A binder for the HMG box domain-containing protein from Ascovirus faces a largely helical surface where oily and charged side chains lie side by side. The chemical problem is to shield the oily ones from water without burying a charge that has no partner.

Target sequence: MIAKSNSNNTMTALDGVHQINSLVTSVFSDSEHINEWLSLSKQRALNMILKRTMRIKNRRKRPIQPTAYNLFYKDQVPVLTKEFPNISCRDIMKEAARRWNYHKQYNPKYLLDNYNYRTERTSDK

Starting minibinder, 65 residues long: MDEYLREIGEELAGRMPPEYFEEVGELLSKLSDEGEEIVMLALLVIVQFSRDALKEFIEKLKERI

Here is the predicted structure of the unmutated complex.
């Protein structure tokens, strides 16, 4: 019936790799970065990320170096979800960034004290 | 799916400079759920490049959507 089943039935990790490569090579079509994206090391990284993220909820804890923003973001997820129970990931990203920027501008001590984030060099004590 | 994407966003928060997060969130708001996933996964690889590559990807992606 369907002569080309791969347009309707390919819901695999390979299909995910293809879609991501299609996007990135299109976006980088005039960029020298396309060569790095297509390199063996980056393509292997893409495949490993896809495999890892499919199980990310159940087996993570691999921060090499959590940044201050990473820690702040992790704290904001439950706060935003409690305030807005149906909030989407993209809205969490926007609002967390807005709250971060607010603290950077108006209360940088909060970020230093809670997340060890230095907006300016302070004197050592 | 939400939990999946939240975990990816959490990982990006550790790798991507925070000044790009609001802009990325705005971009993702214009995409389908599939597009959002594809772009977030691409970003996890591209953040390993350079700040210039990340900025260029974001800027060129904005022009295409």
């Amino acid at each position: 019936m369907i002569a080309k089943s791969n347009s309707n039935n390919t819901m695999t990790a390979l299909d995910g790799v293809h879609q991501i490569n299609s996007l990135v090579t299109s976006v980088f079509s005039d960029s020298e970065h396309i060569n790095e994206w297509l390199s063996l090391s980056k393509q292997r990284a893409l495949n490993m990320i896809l495999k890892r993220t499919m199980r990310i909820k159940n087996r993570r804890k691999r921060p090499i170096q959590p940044t201050a923003y990473n820690l702040f973001y992790k704290d904001q997820v439950p706060v935003l979800t409690k305030e807005f129970p149906n909030i989407s990931c993209r809205d969490i990203m926007k609002e967390a960034a807005r709250r971060w920027n607010y603290h950077k501008q108006y209360n940088p001590k909060y970020l230093l004290d809670n997340y060890n984030y230095r907006t300016e060099r302070t004197s050592d004590k | 799916m939400d939990e999946y994407l939240r975990e990816i966003g959490e990982e990006l928060a550790g790798r991507m400079p925070p000044e790009y997060f609001e802009e990325v969130g705005e971009l993702l708001s214009k995409l389908s759920d599939e597009g959002e996933e594809i772009v977030m996964l691409a970003l996890l690889v591209i953040v390993q490049f350079s700040r210039d590559a990340l900025k260029e990807f974001i800027e060129k992606l904005k022009e295409r959507i």

Nothing here is measured in a laboratory, since structures and outcomes alike are computed predictions. Every edit is to the binder, and each trial starts from the best design so far.

How does I8K/L31F/A42R/V45S fare, changing helix 1, a loop and two positions in helix 3? The starting design has no reliably placed interface, so the old residues have no known partners. The variant ranks lower and is dropped. It too lacks a dependable pose. Putting charged or polar groups at three nonpolar positions may disturb packing, but no single edit can be blamed.

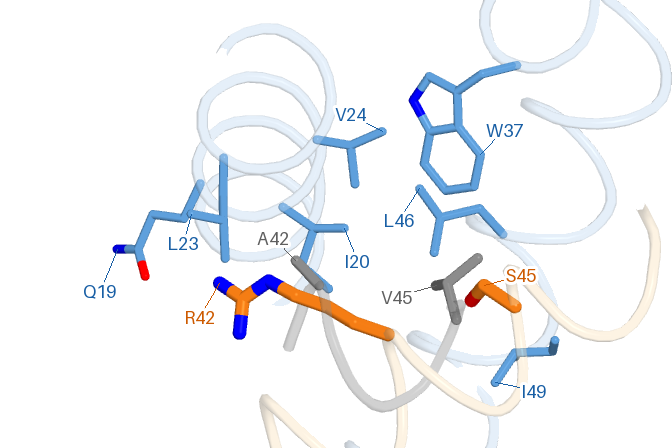
A42R/V45S is shown with old side chains in gray, new ones in orange, and target residues including I20, L23, W37 and L46 in blue. In every panel, a dashed line is a polar contact in that particular model; the description keeps to bonds found in a majority of the models.

What comes of reversing a charge in helix 4 with R64E? The arginine has no assignable contacts. The design ranks about the same, so the start is retained. The binder's placement stays uncertain, leaving no contacts to interpret.

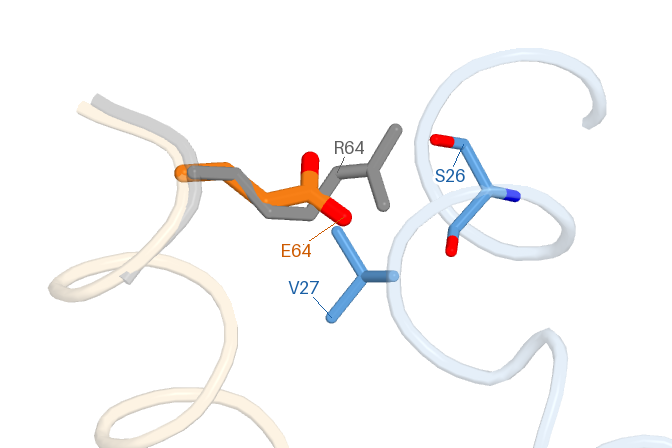
R64E is shown beside target S26 and V27.

Does G9A, in helix 1, make a difference? The glycine has no established partner. The ranking hardly moves, and the edit is left behind. Alanine generally suits a helix better than glycine, but no clear pose emerges.

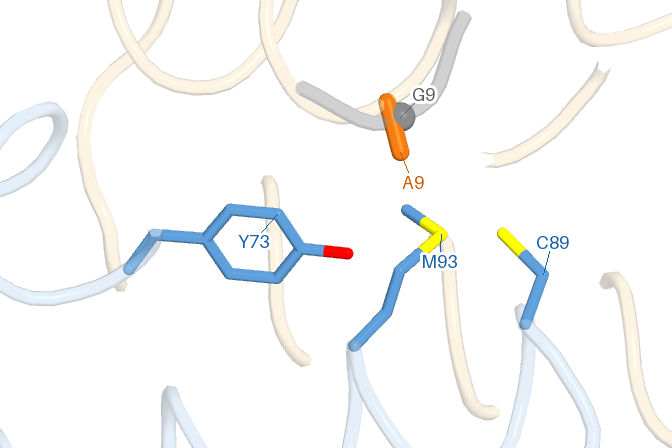
G9A is shown with target Y73, C89 and M93.

What happens when A53M lengthens a side chain in helix 4? The alanine's contacts are likewise unknown. This design ranks far higher and becomes the best design so far. The binder now takes a definite position, with its M53 resting against target F28, H33 and E36. The long, flexible methionine probably reaches a partly aromatic patch that alanine cannot, helping to anchor the helix.

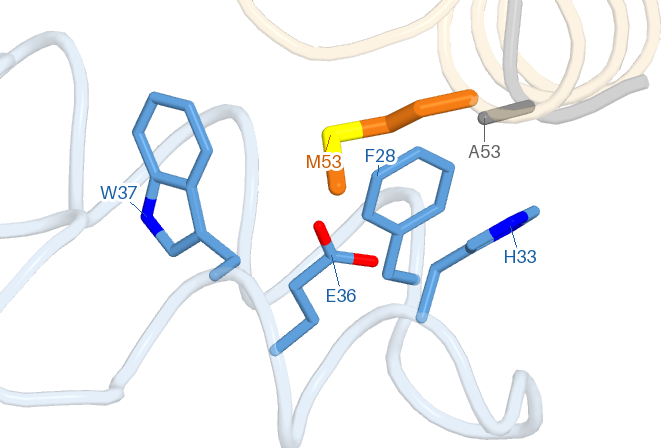
A53M is shown with target F28, H33, E36 and W37.

How does E7Y, in helix 1, compare? The glutamate only grazes target I56. The two designs rank about level, and the edit is not kept. The tyrosine lies against target T53, I56 and K61, so added contact does not necessarily improve a prediction.

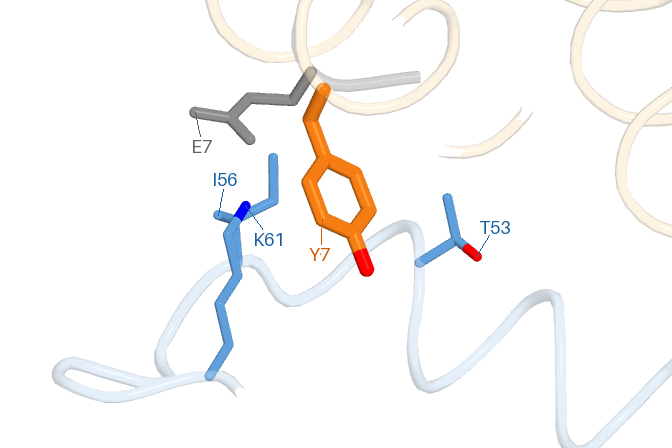
E7Y is shown with target T53, I56 and K61.

What does M53T do to helix 4? The methionine touches target F28, H33 and E36. The variant ranks far worse, so methionine stays. The binder can no longer be placed reliably. Threonine, like the original alanine, is probably too short to cover this patch.

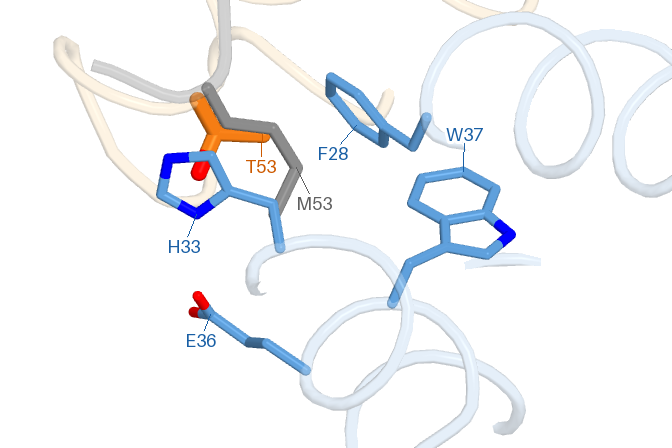
M53T is shown with target F28, H33, E36 and W37.

Where does E10M/E11F/E37K/F57M land? In helix 1, binder E10 contacts target Y73 and K74 and hydrogen-bonds through its backbone to target N70, while binder E11 has no lasting partner. Binder E37 in helix 3 touches target M11, and binder F57 in helix 4 covers target L23, V24, V27 and F28. The set ranks about the same and is not adopted. Binder M10 preserves the glutamate's contacts, F11 remains unengaged, K37 skims target N9, and binder M57 gives up only target V24. Gains and losses elsewhere may offset each other.

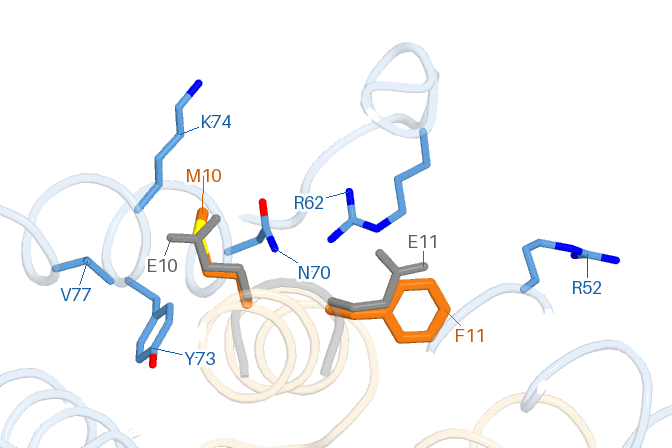
E10M/E11F is shown with target residues including N70, Y73, K74 and V77.

Does L31M, in the loop after helix 2, matter? The leucine's backbone hydrogen-bonds to target R90. The ranking is essentially unchanged, and leucine stays. Methionine keeps the bond, as is reasonable for a main-chain interaction, although binder I8 loses touch with target T53.

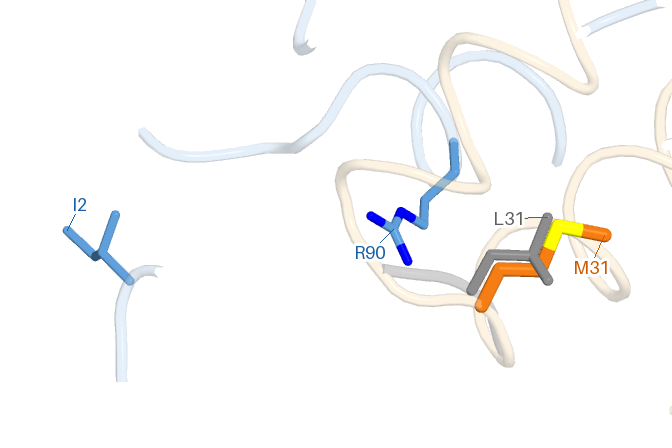
L31M is shown with target I2 and R90.

What does F57M do on its own? The helix 4 phenylalanine sits on target L23, V24, V27 and F28. The design ranks on a par with the best design so far and is set aside. Methionine still meets target L23, V27 and F28, which suggests that a sizeable nonpolar side chain can serve here without an aromatic ring.

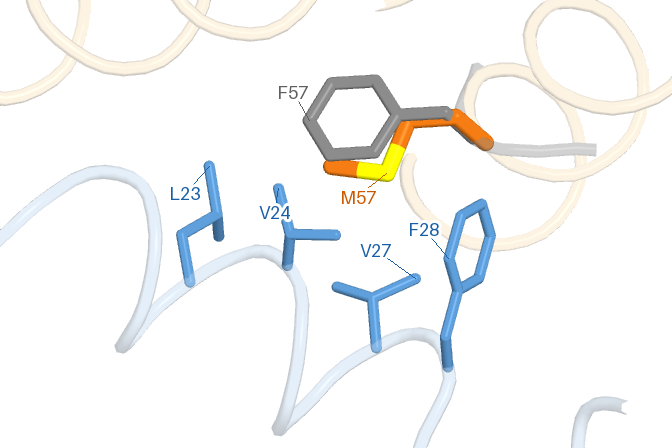
F57M is shown with target L23, V24, V27 and F28.

How does helix 2 take P18V? The proline lies against target Y69 and W100. The rank holds roughly steady, and proline is retained. Valine keeps those partners and adds target A97, while binder L28 and L31 lose their backbone bonds to target R90. Either compact nonpolar residue seems to fit beside these rings.

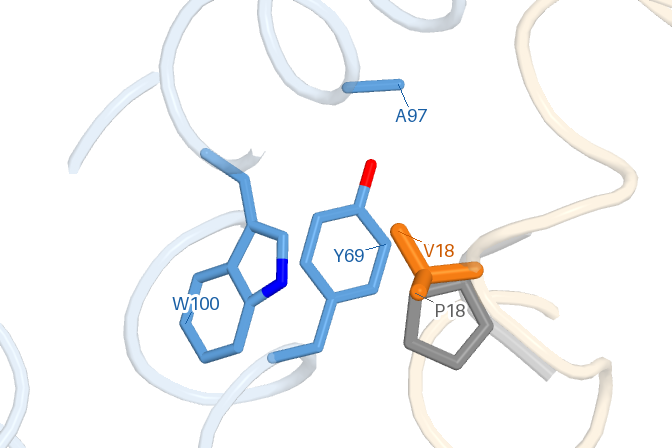
P18V is shown with target Y69, A97 and W100.

What follows from F57P in helix 4? Again the old ring covers target L23, V24, V27 and F28. The design ranks far lower and is discarded, with no trustworthy pose remaining. Unlike methionine, proline has little reach and lacks the backbone NH that a helix needs, so it probably both uncovers the patch and distorts the helix.

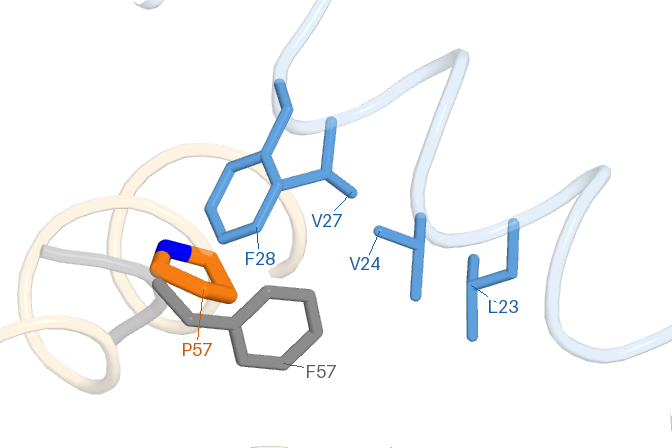
F57P is shown with target L23, V24, V27 and F28.

How does R15G/S29T/E34W/L61S fare, with an edit in each helix? Binder S29 hydrogen-bonds to target K94. The others make glancing contacts: R15 with target I64, E34 with target N6, and L61 with target L23 and V27. The combination ranks worse and is dropped. Binder W34 settles on target S22 and L23, but T29 only brushes target R90 and K94, S61 grazes target V27, and G15 has no steady partner. The lost hydrogen bond or less stable helices could be responsible, though the trial cannot separate them.

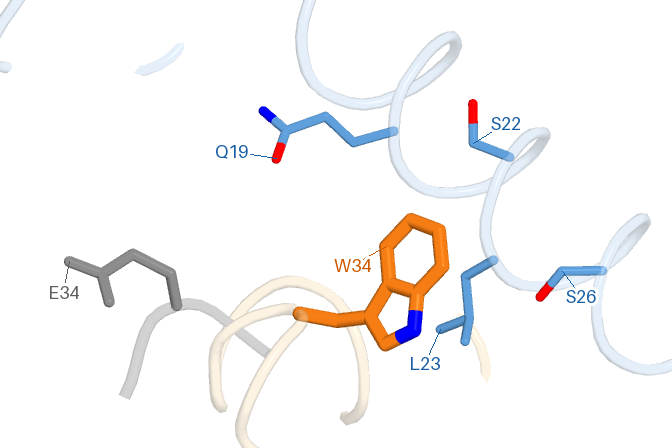
E34W is shown with target Q19, S22, L23 and S26, the old binder laid onto the new pose.

What is the effect of A13W/R15W/E36Q/D52Q? In helix 1, binder A13 nestles against target Y69, N70 and Y73 with a backbone bond to target T67, and binder R15 skims target I64. Binder E36 in helix 3 forms a salt bridge with target R90, and binder D52 in helix 4 brushes target H33. The result ranks lower and is not kept. The pose shifts, leaving both tryptophans and binder Q36 without stable contacts, while Q52 still brushes target H33. Crowding at position 13 and the missing salt bridge are both plausible causes.

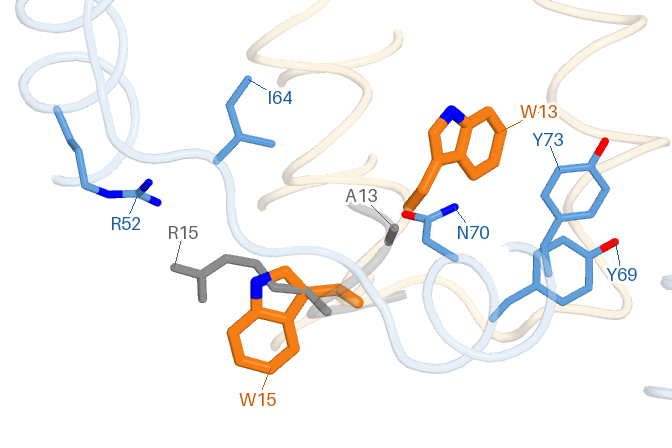
A13W/R15W is shown with target R52, I64, Y69, N70 and Y73.

What about adding a hydroxyl to helix 1 with A13S? The alanine touches target Y69, N70 and Y73, and its backbone bonds to target T67. Serine ranks better and joins M53 in the best design so far. It keeps the backbone bond and the tyrosine contacts, and hydrogen-bonds to target N70. Elsewhere, binder E10 gains a salt bridge with target K74, while links to target R90 are lost. Serine probably supplies a polar partner while staying small enough to fit.

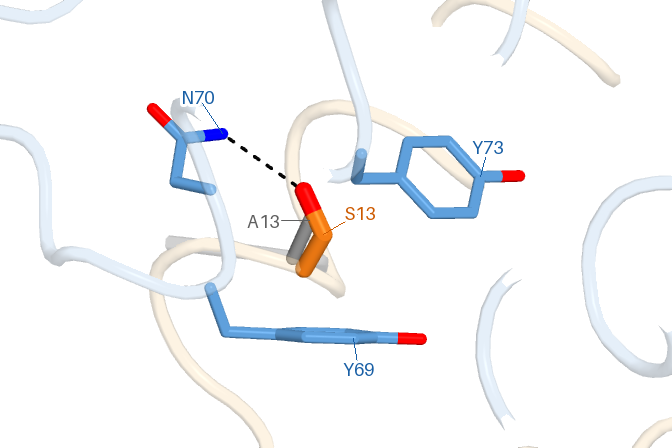
A13S is shown with target Y69, N70 and Y73.

Where does Y4M/E7Y/F21M/S29D place the design? In helix 1, binder Y4 touches target T53 and binder E7 now grazes target R59. In helix 2, binder F21 meets target Y69, Y73 and M93, and binder S29 hydrogen-bonds to target K94. The set ranks higher, and all four edits are carried forward.

Binder M4 reaches target T53 and R59, Y7 lies along target T53, R59 and K61, and M21 keeps the phenylalanine's partners. Binder D29 forms salt bridges with target R90 and K94, despite the nearby negative charge of target D91. Meanwhile, binder S13 loses its backbone bond to target T67, and binder E26 its bridge to target K94. The new charge pairing may help, but no edit can claim the gain, and E7Y alone makes little difference in the earlier trial.

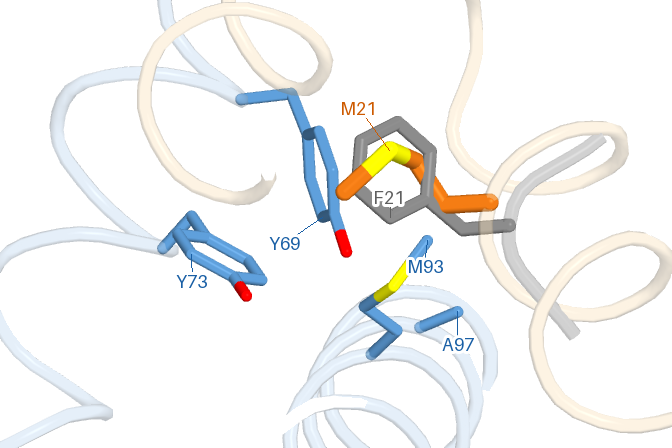
F21M is shown with target Y69, Y73, M93 and A97.

How does L12P/R15P/F49L/R64Q compare? In helix 1, binder L12 and R15 lightly touch target M93 and I64, respectively. Binder F49 in helix 3 rests on target W37, K42 and A45, and binder R64 in helix 4 contacts target V27 and hydrogen-bonds to target S26. This design ranks far worse and is rejected. Binder P12 meets target I64, Q65 and P66, and binder P15 is unengaged. Binder L49 trades target A45 for I49, and binder Q64 bonds to the backbone of target V27. Contacts along helix 1 rearrange, suggesting that the prolines deform it, though the other edits may contribute.

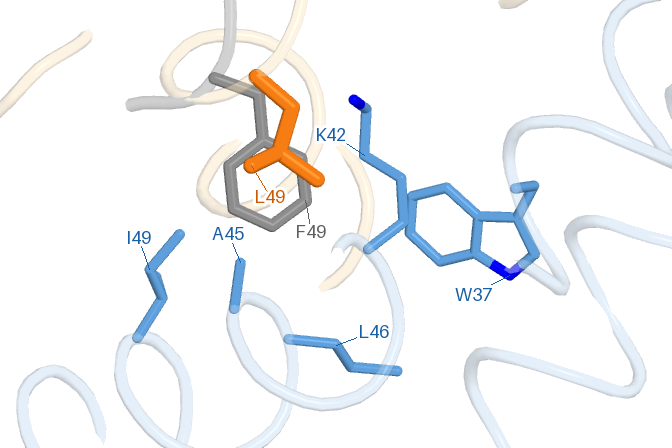
F49L is shown with target W37, K42, A45, L46 and I49.

What does D29W do in helix 2? The aspartate pairs with target R90 and K94, close to target D91. Tryptophan ranks lower, so aspartate remains. The ring lies against all of these residues and hydrogen-bonds to target D91, but it cannot form salt bridges. Complementary charge appears to be worth more here than added surface.

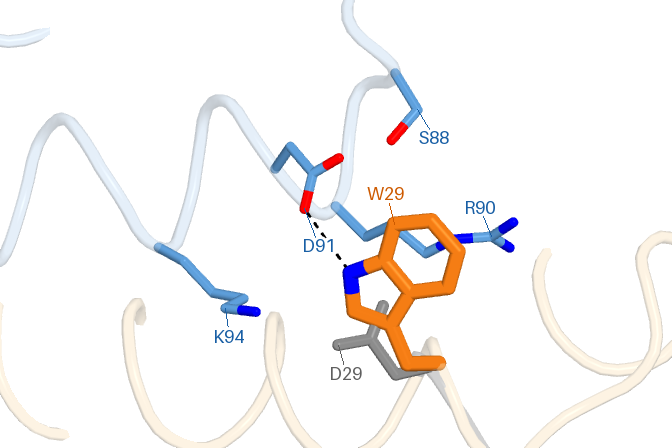
D29W is shown with target S88, R90, D91 and K94.

How does helix 1 respond to S13H? The serine touches target Y69 and Y73 and hydrogen-bonds to target N70. The variant ranks far lower, and serine stays. Histidine retains only target Y69, and binder M4, R6 and P18 also lose contacts. Its ring is probably too large for a space that accepts alanine and serine, which also fits the trial containing A13W.

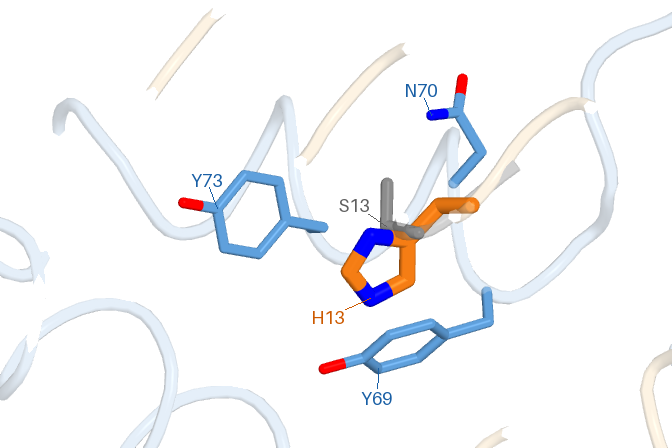
S13H is shown with target Y69, N70 and Y73.

The best design overall carries Y4M/E7Y/A13S/F21M/S29D/A53M. It ranks far higher than the start, and its interface is predicted with confidence.

Final sequence: MDEMLRYIGEELSGRMPPEYMEEVGELLDKLSDEGEEIVMLALLVIVQFSRDMLKEFIEKLKERI

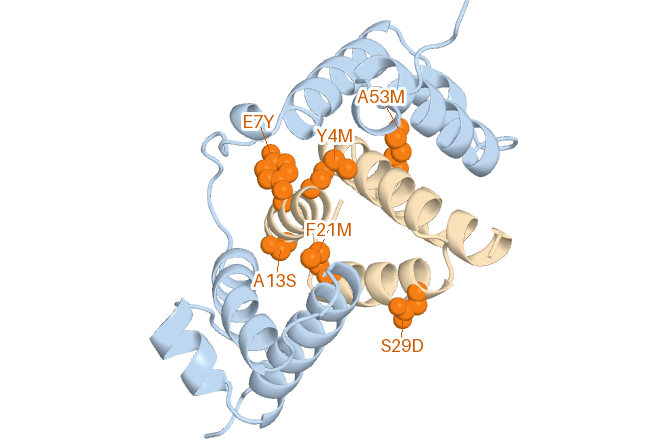
The whole final complex is shown with the target in pale blue, the binder in pale orange, and side chains that differ from the start as orange spheres.

The predictions favor a binder that lays substantial nonpolar side chains around target F28. Binder position 53 does best with methionine among the residues tried, and position 57 accepts phenylalanine or methionine. Binder L41, L44, V45 and F49 extend this oily face over target I20, W37, L46 and I49, although none is tested alone.

Near target Y69, N70 and Y73, the predictions favor a small residue at binder position 13, preferably serine, and accept proline or valine at position 18. The target's basic R90, K94 and R98 are met by the binder's acidic E22, E26, D29 and E36, with the most direct support for aspartate at position 29. The changes to avoid are short side chains at 53, bulky ones at 13, trading the charge at 29 for a large ring, and prolines within the helices that form the interface.